A tryptophan, the only one in the site, sits among the helices that form the binding surface of this DHH family phosphoesterase from Gammaproteobacteria. Around it, nonpolar side chains mix with acidic and small polar ones.

Target sequence: MIYVFGHQNPDSDSICSALVTADWLNMLGKFATPFRLGEITPETAFILQQAGVEAPRLLSEDLSGTSVWLVDFTDAEQGPPSLALSNICL

Starting design, a 94-residue minibinder: RIVIVVFIDRDASATAAALRRDRNGRYVRAPVTVRARRDRDRYRVTVRFDDRGRRRTITFTVPASDRAAFSMRVGSYRVFVFTRNGVRFIIILN

All structures and binding outcomes here are predictions, with no measured affinities behind them.

The binder meets the target mostly through its strands, covering a stretch from the target's Ser12 to Met27, which includes that tryptophan, Trp24, and another from Pro42 to Ala51. Each trial edits the binder and is compared with the reference, the best design so far, initially the starting one.

Trial 1 changes Phe80 to Arg and Leu93 to Phe. Phe80 lies against the target's Cys16 and Val20, and Leu93 against its Ser12 and Asp13. As a result of these edits, predicted affinity falls sharply. The variant cannot be placed reliably on the target. A charge over a nonpolar patch is a plausible cause, though the bulkier residue at 93 may contribute.

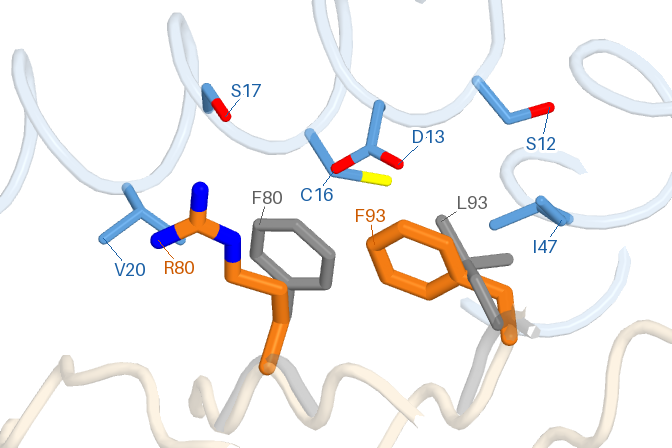
Phe80 to Arg and Leu93 to Phe, overlaid on the reference pose near the target's Ser12, Asp13, Cys16 and Val20, with old side chains gray, new ones orange and target residues blue. Each close-up shows one of several predicted models, with close polar atoms joined by dashes; a bond that most other predictions lack is treated as absent in the text.

Trial 2 changes Asp50 to Arg, at a strand position with no lasting target contact, and Arg78 to Lys, where the arginine forms a salt bridge with the target's Asp13. Carrying both, the binder is expected to attach more firmly, and this design becomes the reference. Lys78 keeps the bridge, Arg50 stays off the interface, and the binder's Arg1 gains packing against the target's Glu43. More positive charge may suit this acidic site, but neither edit is tested alone.

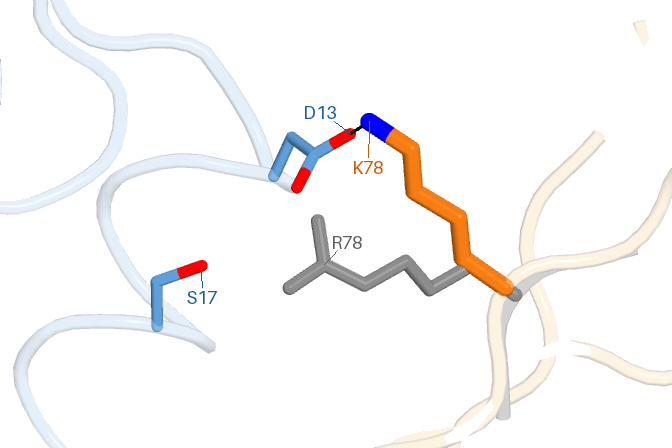
Arg78 to Lys beside the target's Asp13 and Ser17.

Trial 3 changes Phe80 to Leu, Phe82 to Asn and Leu93 to Phe. In the reference, Phe80 covers the target's Cys16, Ser17 and Val20, Phe82 its Val20 and Val53, and Leu93 its Ser12 and Asp13. The combination greatly weakens predicted binding. No dependable pose emerges, perhaps because the target's Val20 loses its aromatic cover.

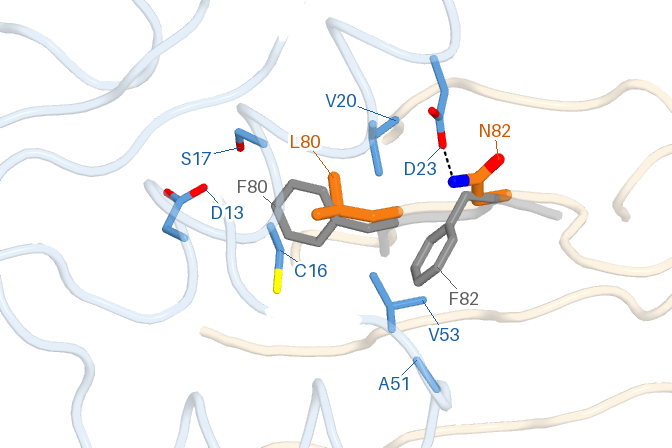
Phe80 to Leu and Phe82 to Asn near the target's Cys16, Val20 and Val53.

Trial 4 changes Arg29 to Val, Phe80 to Ala and Phe82 to Arg. Arg29 grazes the target's Phe46 and Gln50, while the phenylalanines share its Val20. This set is flagged for a large predicted affinity loss. The binder's position is again uncertain. Alanine would leave a gap and arginine would bring charge to a greasy surface, either of which could undermine the fit.

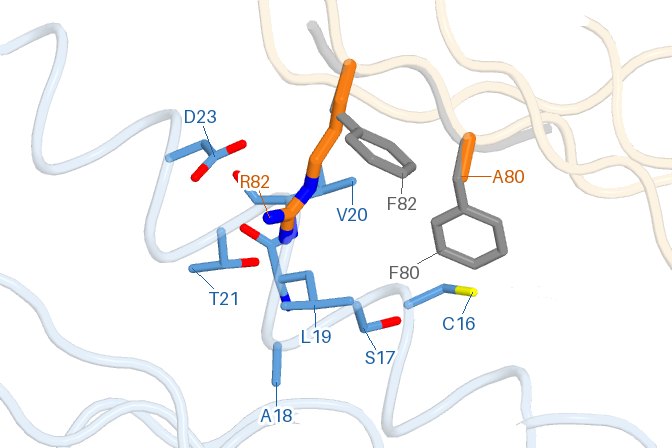
Phe82 to Arg and Phe80 to Ala, overlaid on the reference pose near the target's Cys16, Leu19 and Val20.

Trial 5 changes Arg35 to Ser, Ala68 to Val and Ser71 to Gln. Arg35 has no regular target partner, Ala68 in a loop brushes the target's Met27, and Ser71 brushes its Val20. I'd call this set a winner for predicted binding, and it joins the trial 2 edits in the new reference. Ser35 remains out of contact, Val68 still skims Met27, and Gln71 lightly meets the target's Ser17 as well as Val20. Such faint contacts do not explain the gain.

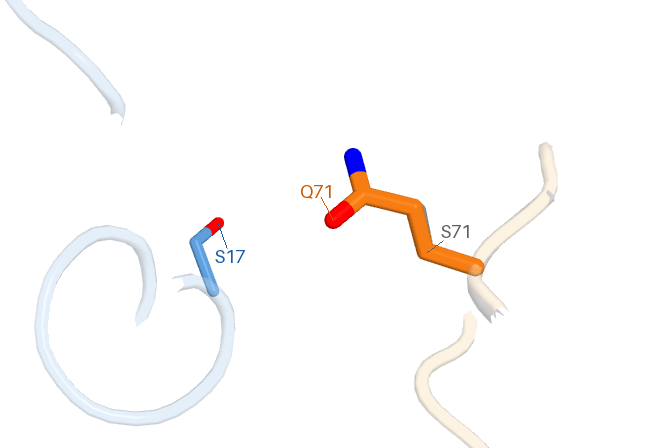
Ser71 to Gln beside the target's Ser17.

Trial 6 changes Phe80 to Tyr, Phe82 to Met and Leu93 to Ser, replacing the pair over the target's Val20 and the leucine against its Ser12 and Asp13. With these edits, computed affinity decreases. Tyr80 preserves the old packing and adds a hydrogen bond to the target's Asp13. Met82 rests on the target's Leu19 and Val20 but leaves Val53, and Ser93 only skims Asp13. The new bond apparently cannot repay the packing lost nearby.

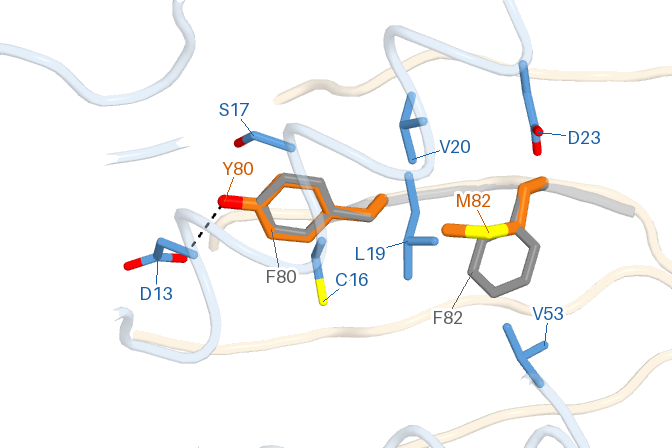
Phe80 to Tyr and Phe82 to Met among the target's Asp13, Cys16, Leu19, Val20 and Val53.

Trial 7 changes Leu19 to Ala and Arg29 to Pro, on strands where both old residues lean on the target's Phe46. Carrying these, the binder is predicted to attach far less firmly. Neither replacement keeps a stable contact, the binder shifts, and its Arg1 stops packing against the target's Glu43. Uncovering Phe46 is probably costly, and proline, which lacks a backbone NH, may also disturb the sheet.

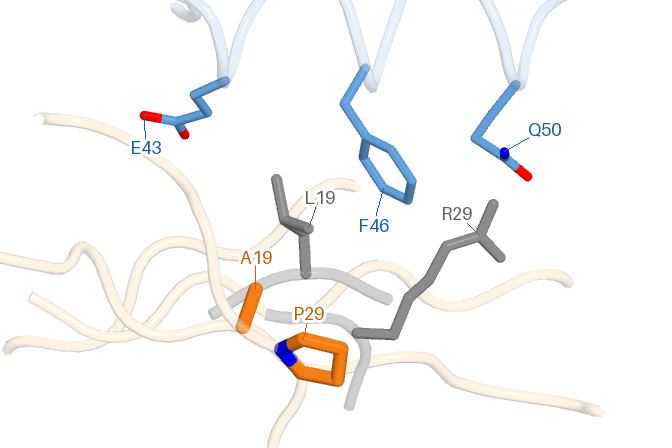
Leu19 to Ala and Arg29 to Pro near the target's Glu43, Phe46 and Gln50.

Trial 8 changes Leu19 to Met, Ala69 to Glu and Phe80 to Met. Leu19 contacts the target's Phe46, Ala69 its Asp23 and Trp24, and Phe80 its Cys16, Ser17 and Val20. Together the edits severely weaken modelled binding. The complex has no well-defined arrangement. Glu69 would put a negative charge beside the target's Asp23, a likely liability on top of the missing ring at 80.

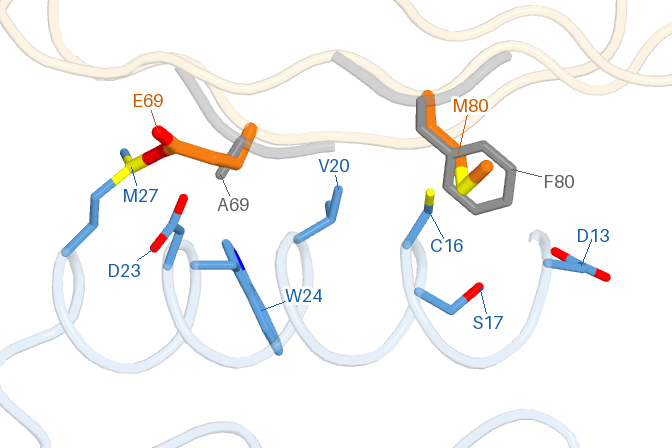
Ala69 to Glu and Phe80 to Met near the target's Cys16, Val20, Asp23 and Trp24.

Trial 9 changes Ala17 to Tyr and Ala18 to Leu, strand neighbours that respectively rest on the target's Gln50 and graze its Phe46. The flag here is a steep predicted drop in affinity. With no trustworthy pose, the cause is unclear, though enlarging adjacent residues together might strain the fit or the fold.

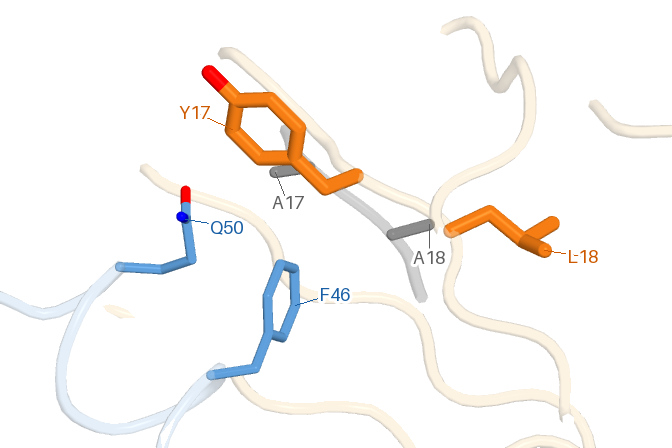
Ala17 to Tyr and Ala18 to Leu, overlaid on the reference pose by the target's Phe46 and Gln50.

Trial 10 changes Ala17 to Ile, Arg84 to Lys and Phe89 to Gln. Ala17 meets the target's Gln50, Arg84 bridges to its Asp23, and Phe89 covers its Ala51. I'd call these edits a heavy loser for predicted binding. Lys84 finds no lasting partner, Ile17 only brushes Gln50, and Gln89 skims the target's Ala51 through Val53. Other contacts rearrange, with the binder's Tyr27 gaining a hydrogen bond to the target's Glu43 while Arg1 and Val3 lose their packing there. The missing bridge and ring probably outweigh what is gained.

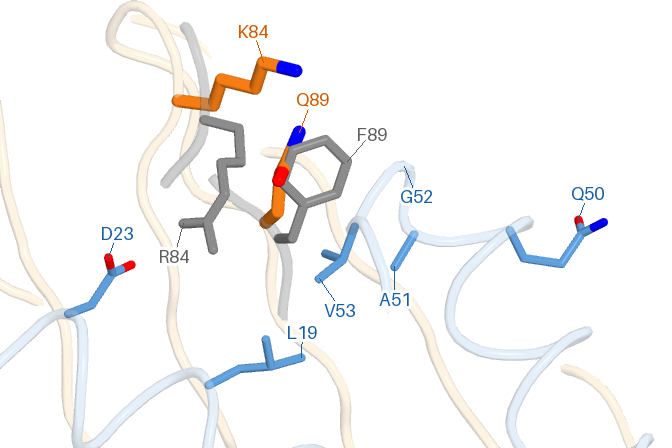
Phe89 to Gln and Arg84 to Lys near the target's Asp23, Ala51 and Val53.

Trial 11 changes Arg1 to Tyr, Tyr27 to Ile and Arg84 to Leu. The terminal Arg1 bridges to the target's Asp13 and Glu43, Tyr27 lies on its Pro42 and Glu43, and Arg84 pairs with its Asp23. As a result, expected affinity plunges. No convincing placement is found, plausibly because neutral side chains cannot replace those salt bridges.

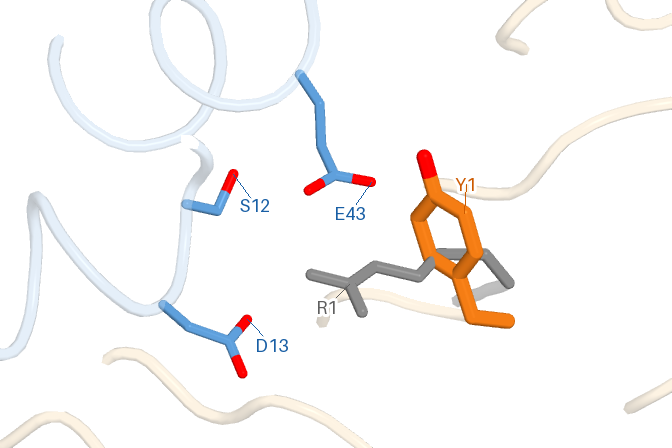
Arg1 to Tyr, overlaid on the reference pose near the target's Ser12, Asp13 and Glu43.

Trial 12 changes Ala17 to Val, beside the target's Gln50, and Lys78 to Arg, where the lysine packs and pairs with its Asp13. Carrying this pair, the binder is predicted to hold much less firmly. Its pose is unresolved. Arg78 bridged to Asp13 in the starting design, so suspicion leans toward the branched valine, without proof.

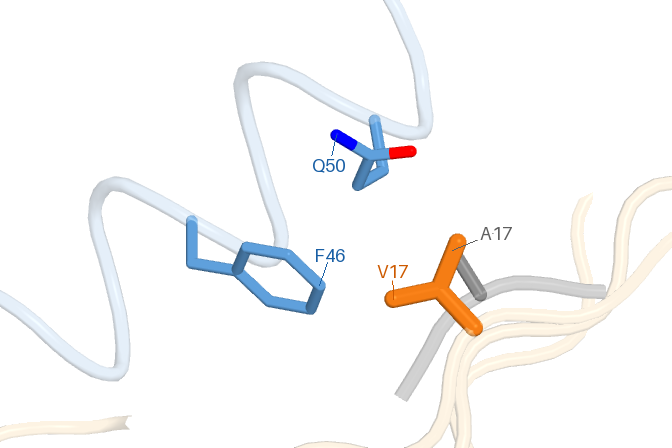
Ala17 to Val, overlaid on the reference pose by the target's Phe46 and Gln50.

Trial 13 changes Ala17 to Phe, Arg29 to Lys and Thr83 to Ile. The old residues respectively touch the target's Gln50, lean on its Phe46 and graze its Asp23. The edits have essentially no effect on predicted binding, and the reference stays. Phe17 and Ile83 make only glancing contact, Lys29 leaves Phe46, and the binder's Arg1 and Val5 lose packing. The contacts do not explain this tolerance, but bulk at 17 evidently need not be harmful.

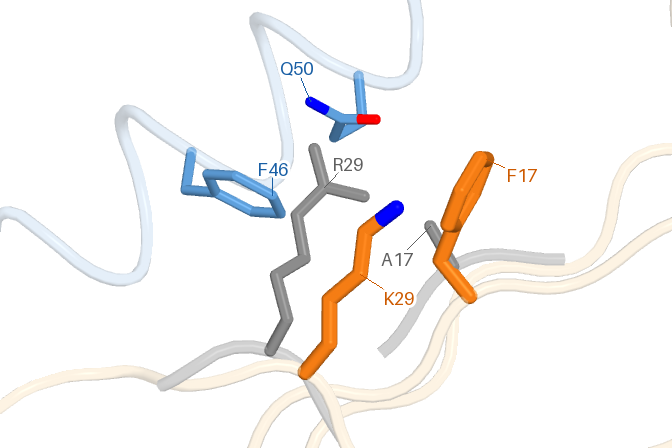
Ala17 to Phe and Arg29 to Lys near the target's Phe46 and Gln50.

Trial 14 changes Arg1 to Glu and Ala17 to Leu, replacing the partner of the target's Asp13 and Glu43 and the methyl against its Gln50. The pair is flagged for a predicted affinity loss. Glu1 holds no contact, while Leu17 reaches both Phe46 and Gln50 on the target, and the binder's Val5 slips off Gln50. Reversing the charge beside those acids likely costs more than the leucine adds.

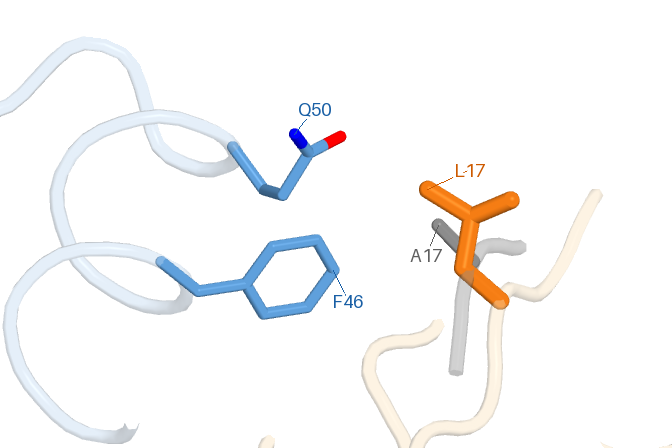
Ala17 to Leu beside the target's Phe46 and Gln50.

Trial 15 changes Phe7 to Tyr and Ile91 to Thr. Phe7 rests on the target's Gln50, and Ile91 on its Cys16 and Ile47. I'd call the pair neutral for predicted binding, and it is not carried forward. Tyr7 loses regular contact, suggesting a peripheral position. Thr91 keeps the same partners, perhaps because it shares isoleucine's branched shape.

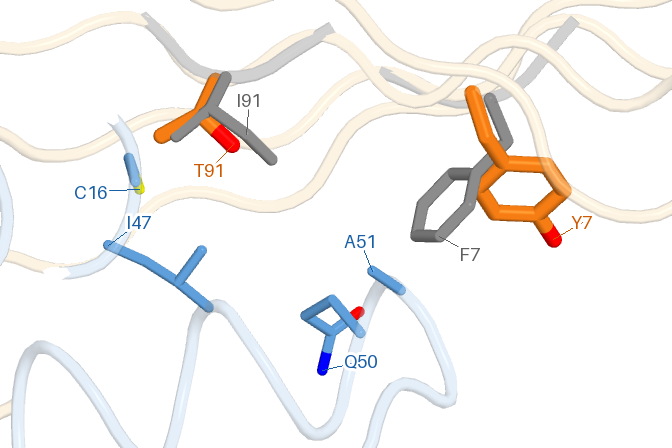
Ile91 to Thr and Phe7 to Tyr near the target's Cys16, Ile47 and Gln50.

Trial 16 changes Leu19 to Met, against the target's Phe46, and Arg84 to Lys, opposite its Asp23. With these edits, modelled affinity declines. Met19 retains Phe46 and also reaches the target's Glu43, while Lys84 trades the salt bridge for a hydrogen bond to the backbone of the target's Gly52. Lysine has now missed Asp23 in both attempts, suggesting that arginine's reach and broad tip matter here.

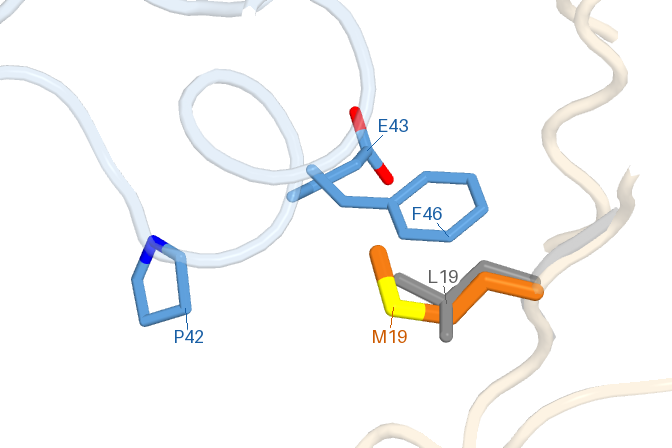
Leu19 to Met beside the target's Pro42, Glu43 and Phe46.

Trial 17 changes Arg29 to Leu, Phe80 to Met and Arg84 to Glu. These positions contact the target's Phe46, its patch from Cys16 to Val20, and its Asp23, respectively. So altered, the binder is expected to attach far more loosely. Leu29 keeps Phe46, but Met80 retains only Cys16, and Glu84 turns to the target's Val53. The binder's Arg67 picks up the Asp23 bridge and Lys78 hydrogen-bonds to the target's Ser17, apparently too little to offset the thinner packing and reversed charge.

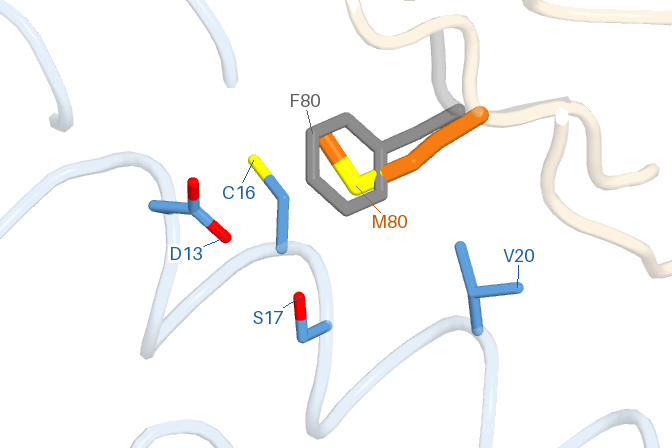
Phe80 to Met near the target's Cys16, Ser17 and Val20.

Trial 18 changes Val5 to Arg, Phe89 to Tyr and Ile91 to Glu. Val5 sits on the target's Ile47 and Gln50, Phe89 on its Ala51, and Ile91 on its Cys16 and Ile47. The set drastically weakens predicted binding. No pose can be assigned with confidence. Burying charges around the target's Ile47 is probably much harder than accommodating the earlier threonine at 91.

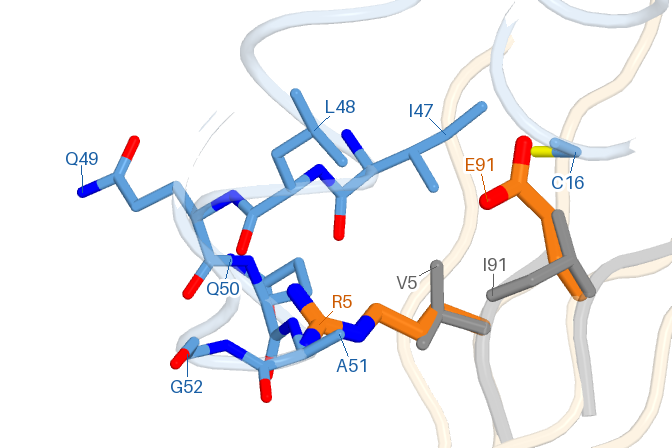
Val5 to Arg and Ile91 to Glu, overlaid on the reference pose near the target's Cys16, Ile47 and Gln50.

The best design overall is that of trial 5, carrying Arg35 to Ser, Asp50 to Arg, Ala68 to Val, Ser71 to Gln and Arg78 to Lys. It is predicted to bind far better than the start, with a confidently modelled interface.

Final sequence: RIVIVVFIDRDASATAAALRRDRNGRYVRAPVTVSARRDRDRYRVTVRFRDRGRRRTITFTVPASDRVAFQMRVGSYKVFVFTRNGVRFIIILN

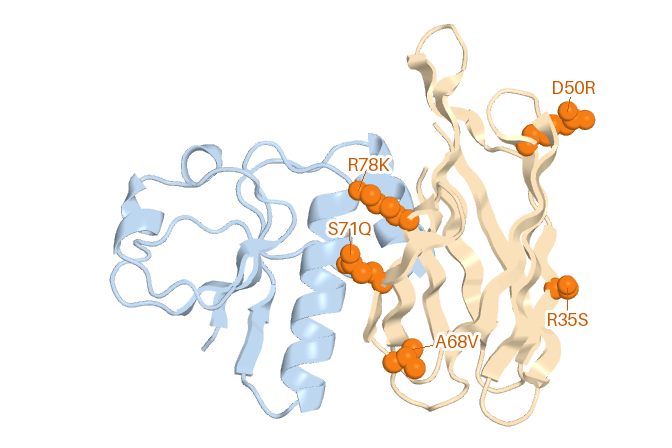
The whole final complex, with the target pale blue, the binder pale orange and side chains that differ from the start as orange spheres.

The predictions favor a nonpolar core bordered by positive charges, although every trial combines edits, so individual preferences remain inferences. On the binder, they favor phenylalanines at 80 and 82 over the target's Val20, Val5 and an uncharged branched residue at 91 against its Ile47, Leu19 on its Phe46, Phe89 on its Ala51, and Leu93 by its Ser12 and Asp13. The target's acids are best met by Arg1 at Asp13 and Glu43, Lys78 at Asp13, and arginine rather than lysine at 84 for Asp23. Alanine suits 69, beside the target's Asp23 and Trp24, and is the safe choice at 17. The changes to avoid, by these predictions, are charges in the core, acids facing acids, proline in a contacting strand, and giving up established packing for a new hydrogen bond.